Designing a nanobody against a globin

Target globin: MTPDQPQQIPFSPSPKQTPYEAIGGAERLRKLVEAFYKRVKADPDLSPIFPEDLTPVMEKQYKFLTQFLGGPSLYTDEYGPPRLRMRHLPFPITPKRAKAWLNCMAQAMDEVGLEGPARDLFFHRLVLTAEHMINAEDDNQPRQ

Starting nanobody, numbered sequentially along its chain: EVQLVESGGGLVQAGGSLRLSCVASGIIISNHEIAWYRQPPGNERDWVATIFLEMLSYADSVKGRFTVSRDNAKNTLYLQMNSLEPEDTATYYCWDENKQIWGQGTLVTVSS

Folding the sequences together gives this model.
Amino acid sequence: MTPDQPQQIPFSPSPKQTPYEAIGGAERLRKLVEAFYKRVKADPDLSPIFPEDLTPVMEKQYKFLTQFLGGPSLYTDEYGPPRLRMRHLPFPITPKRAKAWLNCMAQAMDEVGLEGPARDLFFHRLVLTAEHMINAEDDNQPRQ
Amino acid sequence: EVQLVESGGGLVQAGGSLRLSCVASGIIISNHEIAWYRQPPGNERDWVATIFLEMLSYADSVKGRFTVSRDNAKNTLYLQMNSLEPEDTATYYCWDENKQIWGQGTLVTVSS
């Protein structure tokens, strides 16, 4: 008996569309990052913890989000291990700031016309990421 | 109490394969940034791979040969190592970035 299809190889023979490709790749992602940090700069909860010149932060964020969405490994190729908690948010992130961050991102997604399942997947992963950065007050000691 | 316990190390010939496990207790591994590091004899610990959510990252030296995966039901991280080379000989450690803790390590020896 010869099977019609191999069951031992879990893959797609053609490239699957990554979330990175689904949101429009590098072009849309750069516009998203620009729209996002424009709002961060104007947000009273976020602007105090970001530098005056956002250009280096925006470039780093673009590289991270590229890889985060399954695109090229731009971030780890340049910076090595991710170390996300220690690298990207060196001070404690309060729930209020995490909410502000997510709100800025949702508005940026609106501005660049990102919608549908690709947006929902991306935003859900960002919610989980923001929660990763918050200290857990109910289960553990507050993070300092 | 948070613990990471590695296992699956051993002696393997060049070109062979091995799968390492890192069993976590005291944390929910799917919510954490977890990494594999390795320490060759007489050298510093080198980063191997990281998993966070669906983001997988690999050091250049292991890309295409090593694969990280996670079994959330068993709270276990895996490292599948294929096409092993003598240079892969090291003690392999699991690292929890959130808690800043190491496991005890498991020794992998690749003979030529």
């Amino acid at each position: 008996m010869t099977p019609d299809q191999p069951q031992q190889i879990p893959f797609s023979p053609s490239p699957k569309q990554t979330p990175y490709e689904a949101i429009g790749g590098a072009e849309r992602l750069r516009k998203l990052v620009e729209a996002f940090y424009k709002r961060v700069k104007a947000d009273p909860d976020l602007s105090p913890i970001f530098p005056e010149d956002l250009t280096p932060v925006m470039e780093k964020q673009y590289k991270f989000l590229t890889q985060f969405l399954g695109g090229p490994s731009l971030y780890t190729d340049e910076y090595g291990p991710p170390r996300l908690r220690m690298r990207h948010l060196p001070f404690p992130i309060t729930p209020k700031r995490a909410k502000a961050w997510l709100n800025c991102m949702a508005q940026a997604m609106d501005e660049v016309g990102l919608e549908g399942p690709a947006r929902d997947l991306f935003f859900h992963r960002l919610v989980l990421t923001a929660e990763h950065m918050i200290n857990a007050e109910d289960d553990n000691q507050p993070r300092q | 109490e948070v613990q990471l316990v590695e296992s699956g190390g051993g002696l393997v010939q060049a070109g062979g394969s091995l799968r390492l496990s890192c069993v976590a207790s005291g944390i929910i591994i799917s919510n954490h940034e977890i990494a594999w590091y390795r320490q060759p004899p007489g050298n510093e610990r080198d980063w191997v791979a990281t998993i966070f959510l669906e983001m997988l990252s690999y050091a250049d030296s292991v890309k295409g040969r090593f694969t990280v995966s996670r079994d959330n039901a068993k709270n276990t991280l895996y490292l599948q190592m294929n096409s092993l080379e003598p240079e892969d000989t090291a003690t392999y450690y699991c690292w929890d970035e959130n808690k800043q803790i190491w496991g005890q390590g498991t020794l992998v020896t690749v003979s030529s």

All structures and binding effects described here were computed, not measured.

1. The first step was K99→H in the binder's CDR3, where the lysine had no lasting contact with the target. Predicted binding improved, and the variant became the current lead. H99 made no lasting contact either, so any benefit was probably indirect. Elsewhere, binder N31 settled against target L128, and binder E33 gained a hydrogen bond to the backbone of target R85.

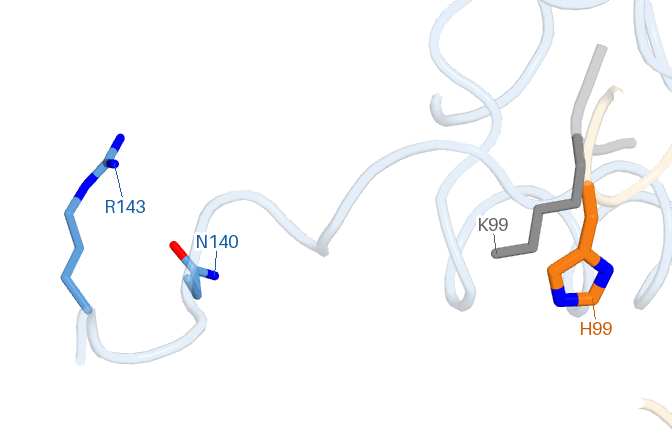
K99→H, with the old side chain in gray, the new one in orange, and target N140 and R143 in blue. Here and below, any dashes link polar atoms that lie close in one sampled model; the text goes by what most predictions agree on, which may be fewer bonds.

2. F52→L/L53→F swapped neighbors in CDR2. F52 had rested on target L84, T129 and H132, and L53 on target F68, R125 and L128. The swap was predicted to be helpful and was carried forward. The binder shifted: L52 now met target F68, F53 kept the partners of the old leucine, and binder E54 reached target P19 and L69, although binder E33 lost some hydrogen bonding. Moving the ring along the loop may have fitted this largely nonpolar surface better, but neither change was tested alone.

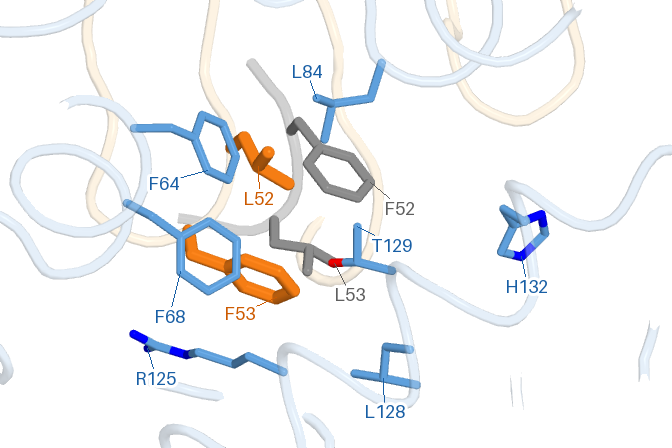
F52→L/L53→F with target F68, L84, R125, L128, T129 and H132.

3. F53→W/L56→W put two tryptophans into CDR2. F53 had lain against target F68, R125 and L128, while L56 only grazed target Q67. Predicted binding was greatly reduced, and the current lead stayed. W53 kept the same partners and added a hydrogen bond to target T129, W56 remained peripheral, and binder N31 left target L128. Excess bulk is a possible cause, but the contacts do not explain so large a loss.

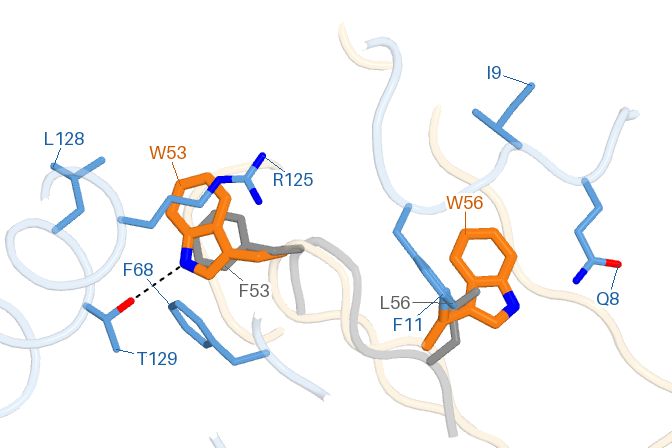
F53→W/L56→W shown with target F68, R125, L128 and T129.

4. In CDR1, N31→R/E33→I replaced an asparagine touching target L128 and a glutamate that lay on target P82 and hydrogen-bonded to the backbone of R83 and L84. The pair was predicted to be very harmful and was dropped. The binder could no longer be placed reliably. Isoleucine's side chain cannot accept hydrogen bonds, which may have removed an anchor, though the added arginine could also have contributed.

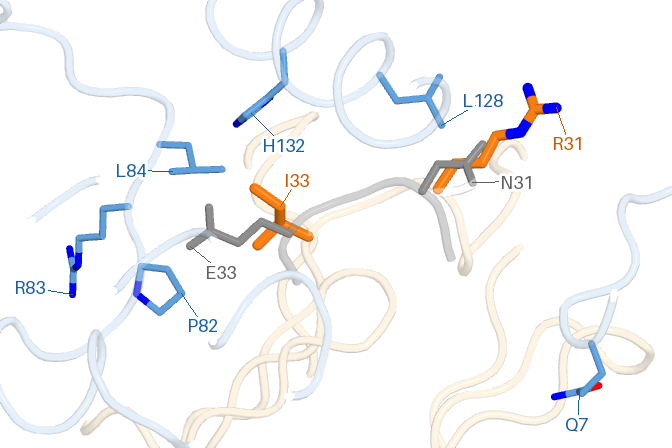
N31→R/E33→I with target P82, R83, L84 and L128.

5. F53→R/N98→L altered the ring lying on target F68, R125 and L128, and a CDR3 asparagine touching target H132. Predicted binding was sharply reduced, so neither change was kept. R53 hydrogen-bonded to target T129 but lost L128, while L98 touched target R85 and H132. Binder E54 also came away from target P19 and L69. A positive charge beside target R125 was plausibly unfavorable, although the leucine's share is unknown.

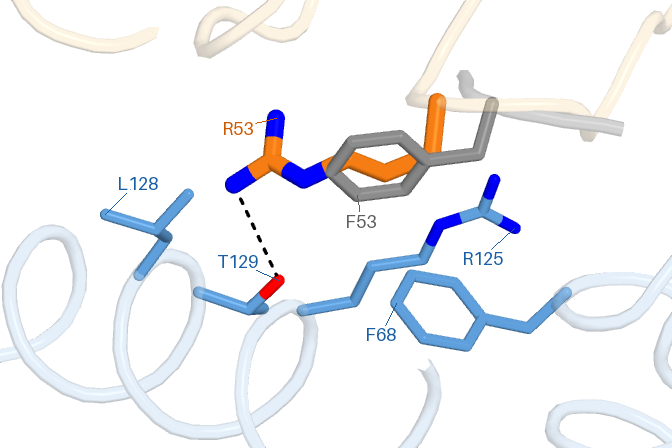
F53→R among target F68, R125, L128 and T129.

6. Next came L52→F/S57→F, at CDR2 positions that touched target F68 and T76, respectively. This step was predicted to be strongly harmful and was discarded. The binder shifted as F52 returned to target L84, T129 and H132, and F57 spread over target F64, Q67, T76 and P82. Meanwhile binder F53 lost target F68. The added rings may have crowded the loop out of its better position, despite making contacts of their own.

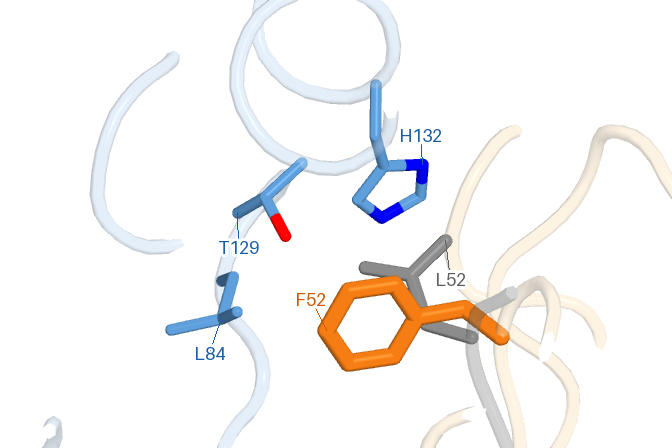
L52→F with target L84, T129 and H132, the old binder overlaid on the new pose.

7. S30→I/L52→D changed a CDR1 serine with no stable target partner and the leucine against target F68. Predicted binding was greatly reduced, leaving the current lead in place. No trustworthy arrangement of the complex emerged. The aspartate is the likelier cause, since burying a carboxylate beside a phenyl ring strips away water without supplying a polar partner.

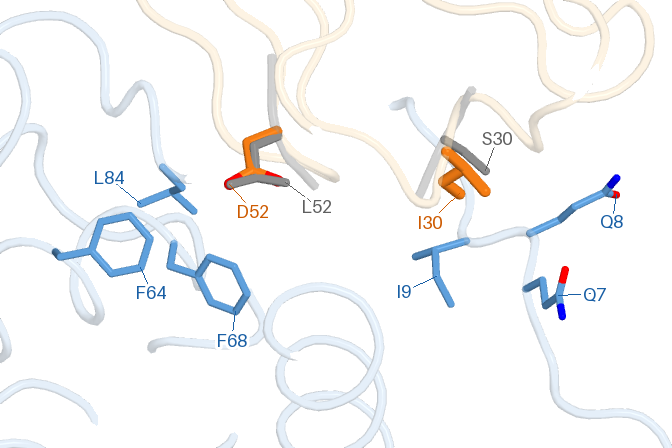
S30→I/L52→D overlaid on the earlier design's pose, with target F64, F68 and L84.

8. L52→Y/F53→H introduced polar rings where both old residues had touched target F68, with F53 also covering R125 and L128. The combination was predicted to be very harmful and was set aside. Y52 contacted target F68 and L84 and hydrogen-bonded to T129, while H53 lost target L128. Binder E97 also lost its hydrogen bond to the backbone of target R85. The new polar contacts apparently could not make up for the disturbed fit.

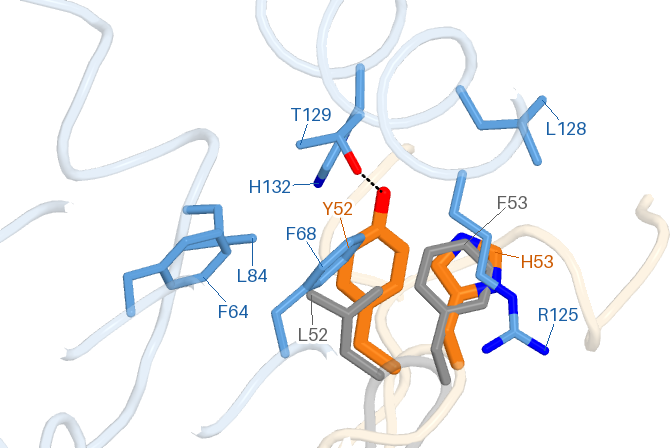
L52→Y/F53→H beside target F68, L84, R125, L128 and T129.

9. N31→Y/E54→Q enlarged the residue on target L128 and neutralized a CDR2 glutamate that touched target P19, L69 and G70 and formed a salt bridge with R125. Predicted binding was reduced, and the variant was not kept. Y31 still touched target L128. Q54 retained target P19 but lost L69 and G70, and it held R125 by a neutral hydrogen bond. Losing the charge pair and nearby packing is a reasonable explanation.

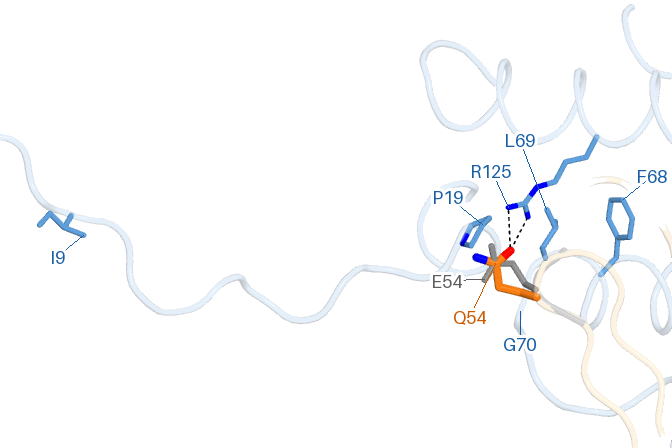
E54→Q with target P19, L69, G70 and R125.

10. N31→T/E97→P again varied the neighbor of target L128, together with a CDR3 glutamate that lay against target R83 and R85 and hydrogen-bonded to the backbone of R85 and M86. These changes were predicted to be highly harmful and were dropped. The modelled placement was too uncertain to read contacts from. Proline lacks the carboxylate and restricts the backbone, either of which could have unseated CDR3.

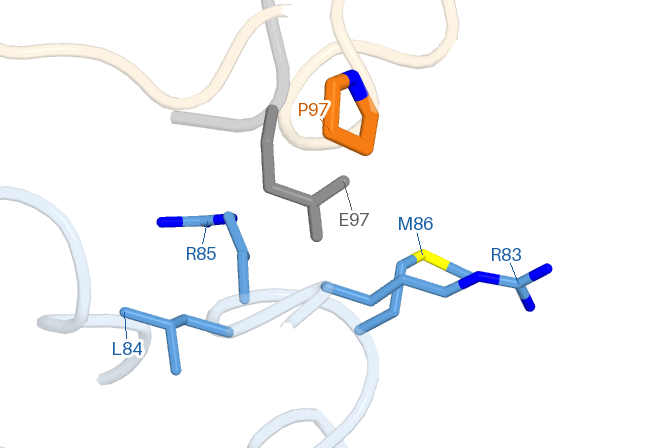
E97→P alongside target R83, L84, R85 and M86.

11. The single change F53→D replaced the ring against target F68, R125 and L128 with a short acid. Predicted binding was greatly reduced, and F53 stayed. D53 formed a salt bridge with target R125 but lost F68 and L128, and binder E54 left target P19 and L69. Because this change stood alone, it suggests more directly that nonpolar coverage at position 53 mattered more than a charge pair.

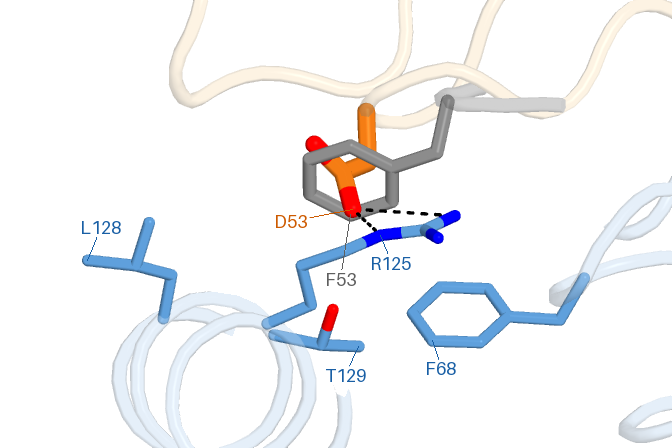
F53→D with target F68, R125, L128 and T129.

12. E33→K/S57→E reversed the charge of the residue that engaged target P82, R83 and L84, and made the serine on target T76 an acid. The step was predicted to be very harmful, so the current lead was retained. No dependable binding pose was found. Lysine's side chain cannot accept hydrogen bonds from backbone amides and could be repelled by target R83. As in step 4, this pointed to a need for E33 without isolating it.

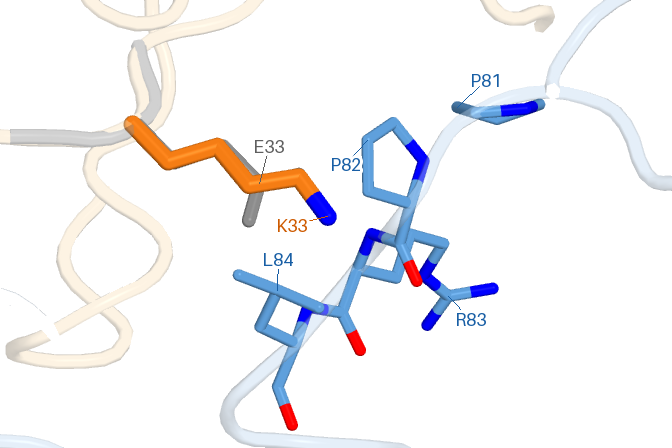
E33→K overlaid on the earlier design's pose, with target P81, P82, R83 and L84.

13. S57→G/N98→F removed the side chain touching target T76 and put a ring in place of the asparagine on target H132. Predicted binding improved, and this variant became the current lead. F98 nestled against target L84, T129, H132 and M133, much of the patch that binder F52 had vacated in step 2. G57 only brushed target Q67 and T76, while binder W47 gained target G80. Refilling that patch from CDR3 probably helped, though the glycine may have contributed too.

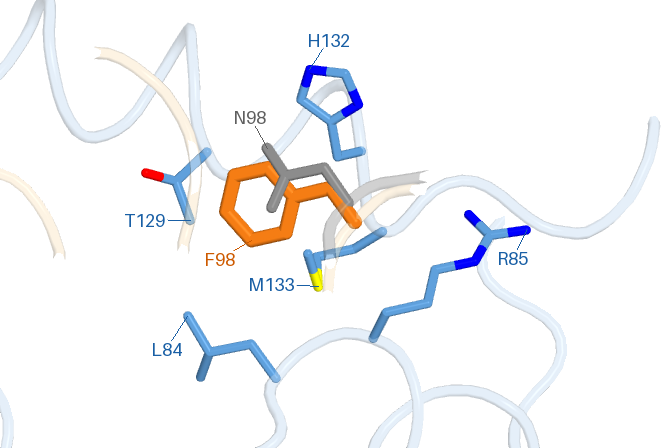
N98→F among target L84, T129, H132 and M133.

14. M55→F/E97→N changed a CDR2 methionine lying among target F64, Q67, Y75 and P82, and the glutamate that touched target R83 and R85 and now hydrogen-bonded to the backbone of L84, R85 and M86. Predicted binding was sharply reduced, and both changes were discarded. The binder's position became uncertain. A shorter, neutral asparagine may have been unable to hold that arginine-rich stretch, consistent with step 10, although the phenylalanine cannot be excluded.

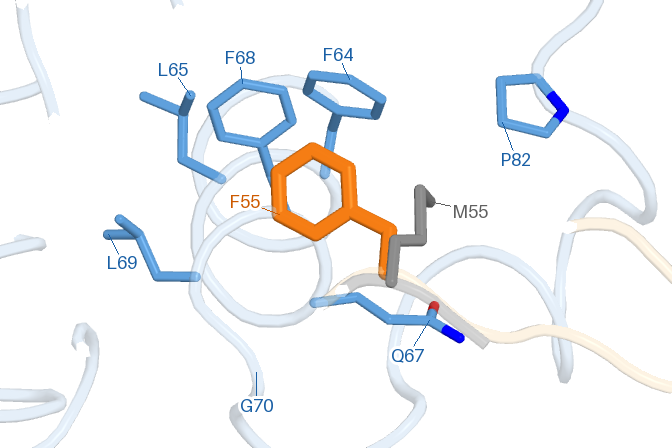
M55→F overlaid on the earlier design's pose, with target F64, Q67, F68 and P82.

15. M55→Y/Q100→G replaced the same methionine, among target F64, Q67, Y75 and P82, and a CDR3 glutamine touching target R85. Predicted binding was essentially unchanged, and the current lead stayed. Y55 kept the methionine's partners, added target F68 and hydrogen-bonded to T76, while G100 had no lasting contact. A gain and a loss may have cancelled. Still, a ring could fit at position 55, making E97→N the likelier cause of the loss in step 14.

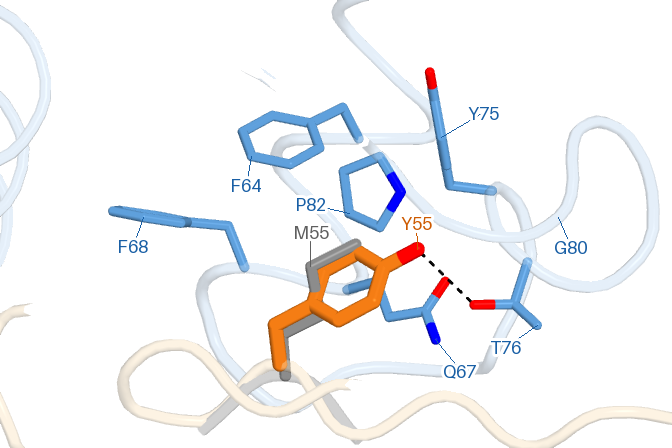
M55→Y with target F64, Q67, F68, Y75, T76 and P82.

The best design overall came from step 13 and carried F52→L/L53→F/S57→G/N98→F/K99→H. Its predicted binding was greatly improved over the start, and its interface was modelled with confidence.

Final nanobody: EVQLVESGGGLVQAGGSLRLSCVASGIIISNHEIAWYRQPPGNERDWVATILFEMLGYADSVKGRFTVSRDNAKNTLYLQMNSLEPEDTATYYCWDEFHQIWGQGTLVTVSS

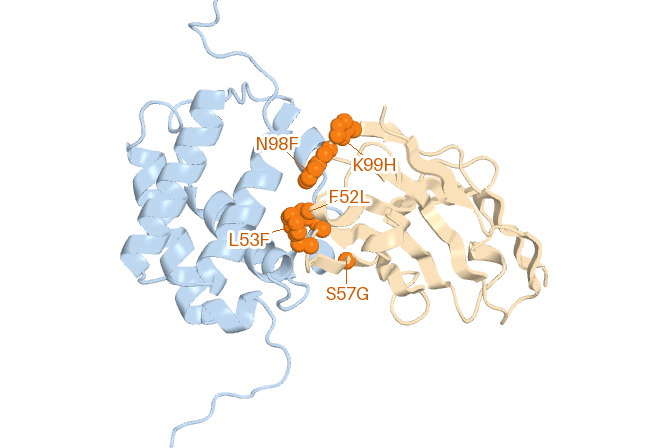
The final complex, with the target in pale blue, the binder in pale orange, and side chains that differ from the start as orange spheres.

For this globin, the predictions favored a binder with acidic anchors and closely fitted nonpolar side chains. Glutamates at binder positions 33 and 97 held the target backbone from R83 to M86, while binder E54 paired with target R125. The nonpolar contacts favored leucine at 52 against target F68, phenylalanine at 53 against target F68 and L128, and phenylalanine at 98 against target L84, T129, H132 and M133. Position 55 accommodated methionine or tyrosine, and the leading designs kept position 57 small. In the binder's framework, W47 and T50 covered target T76 and G80 to P82, and binder K63 formed a salt bridge with target D77.

The predictions disfavored replacing the anchoring glutamates, putting charged or polar side chains at 52 or 53, and loading CDR2 with several extra bulky rings at once. Most of that evidence came from paired changes, with F53→D the clearest individual case: a new salt bridge did not compensate for lost nonpolar packing in predicted binding.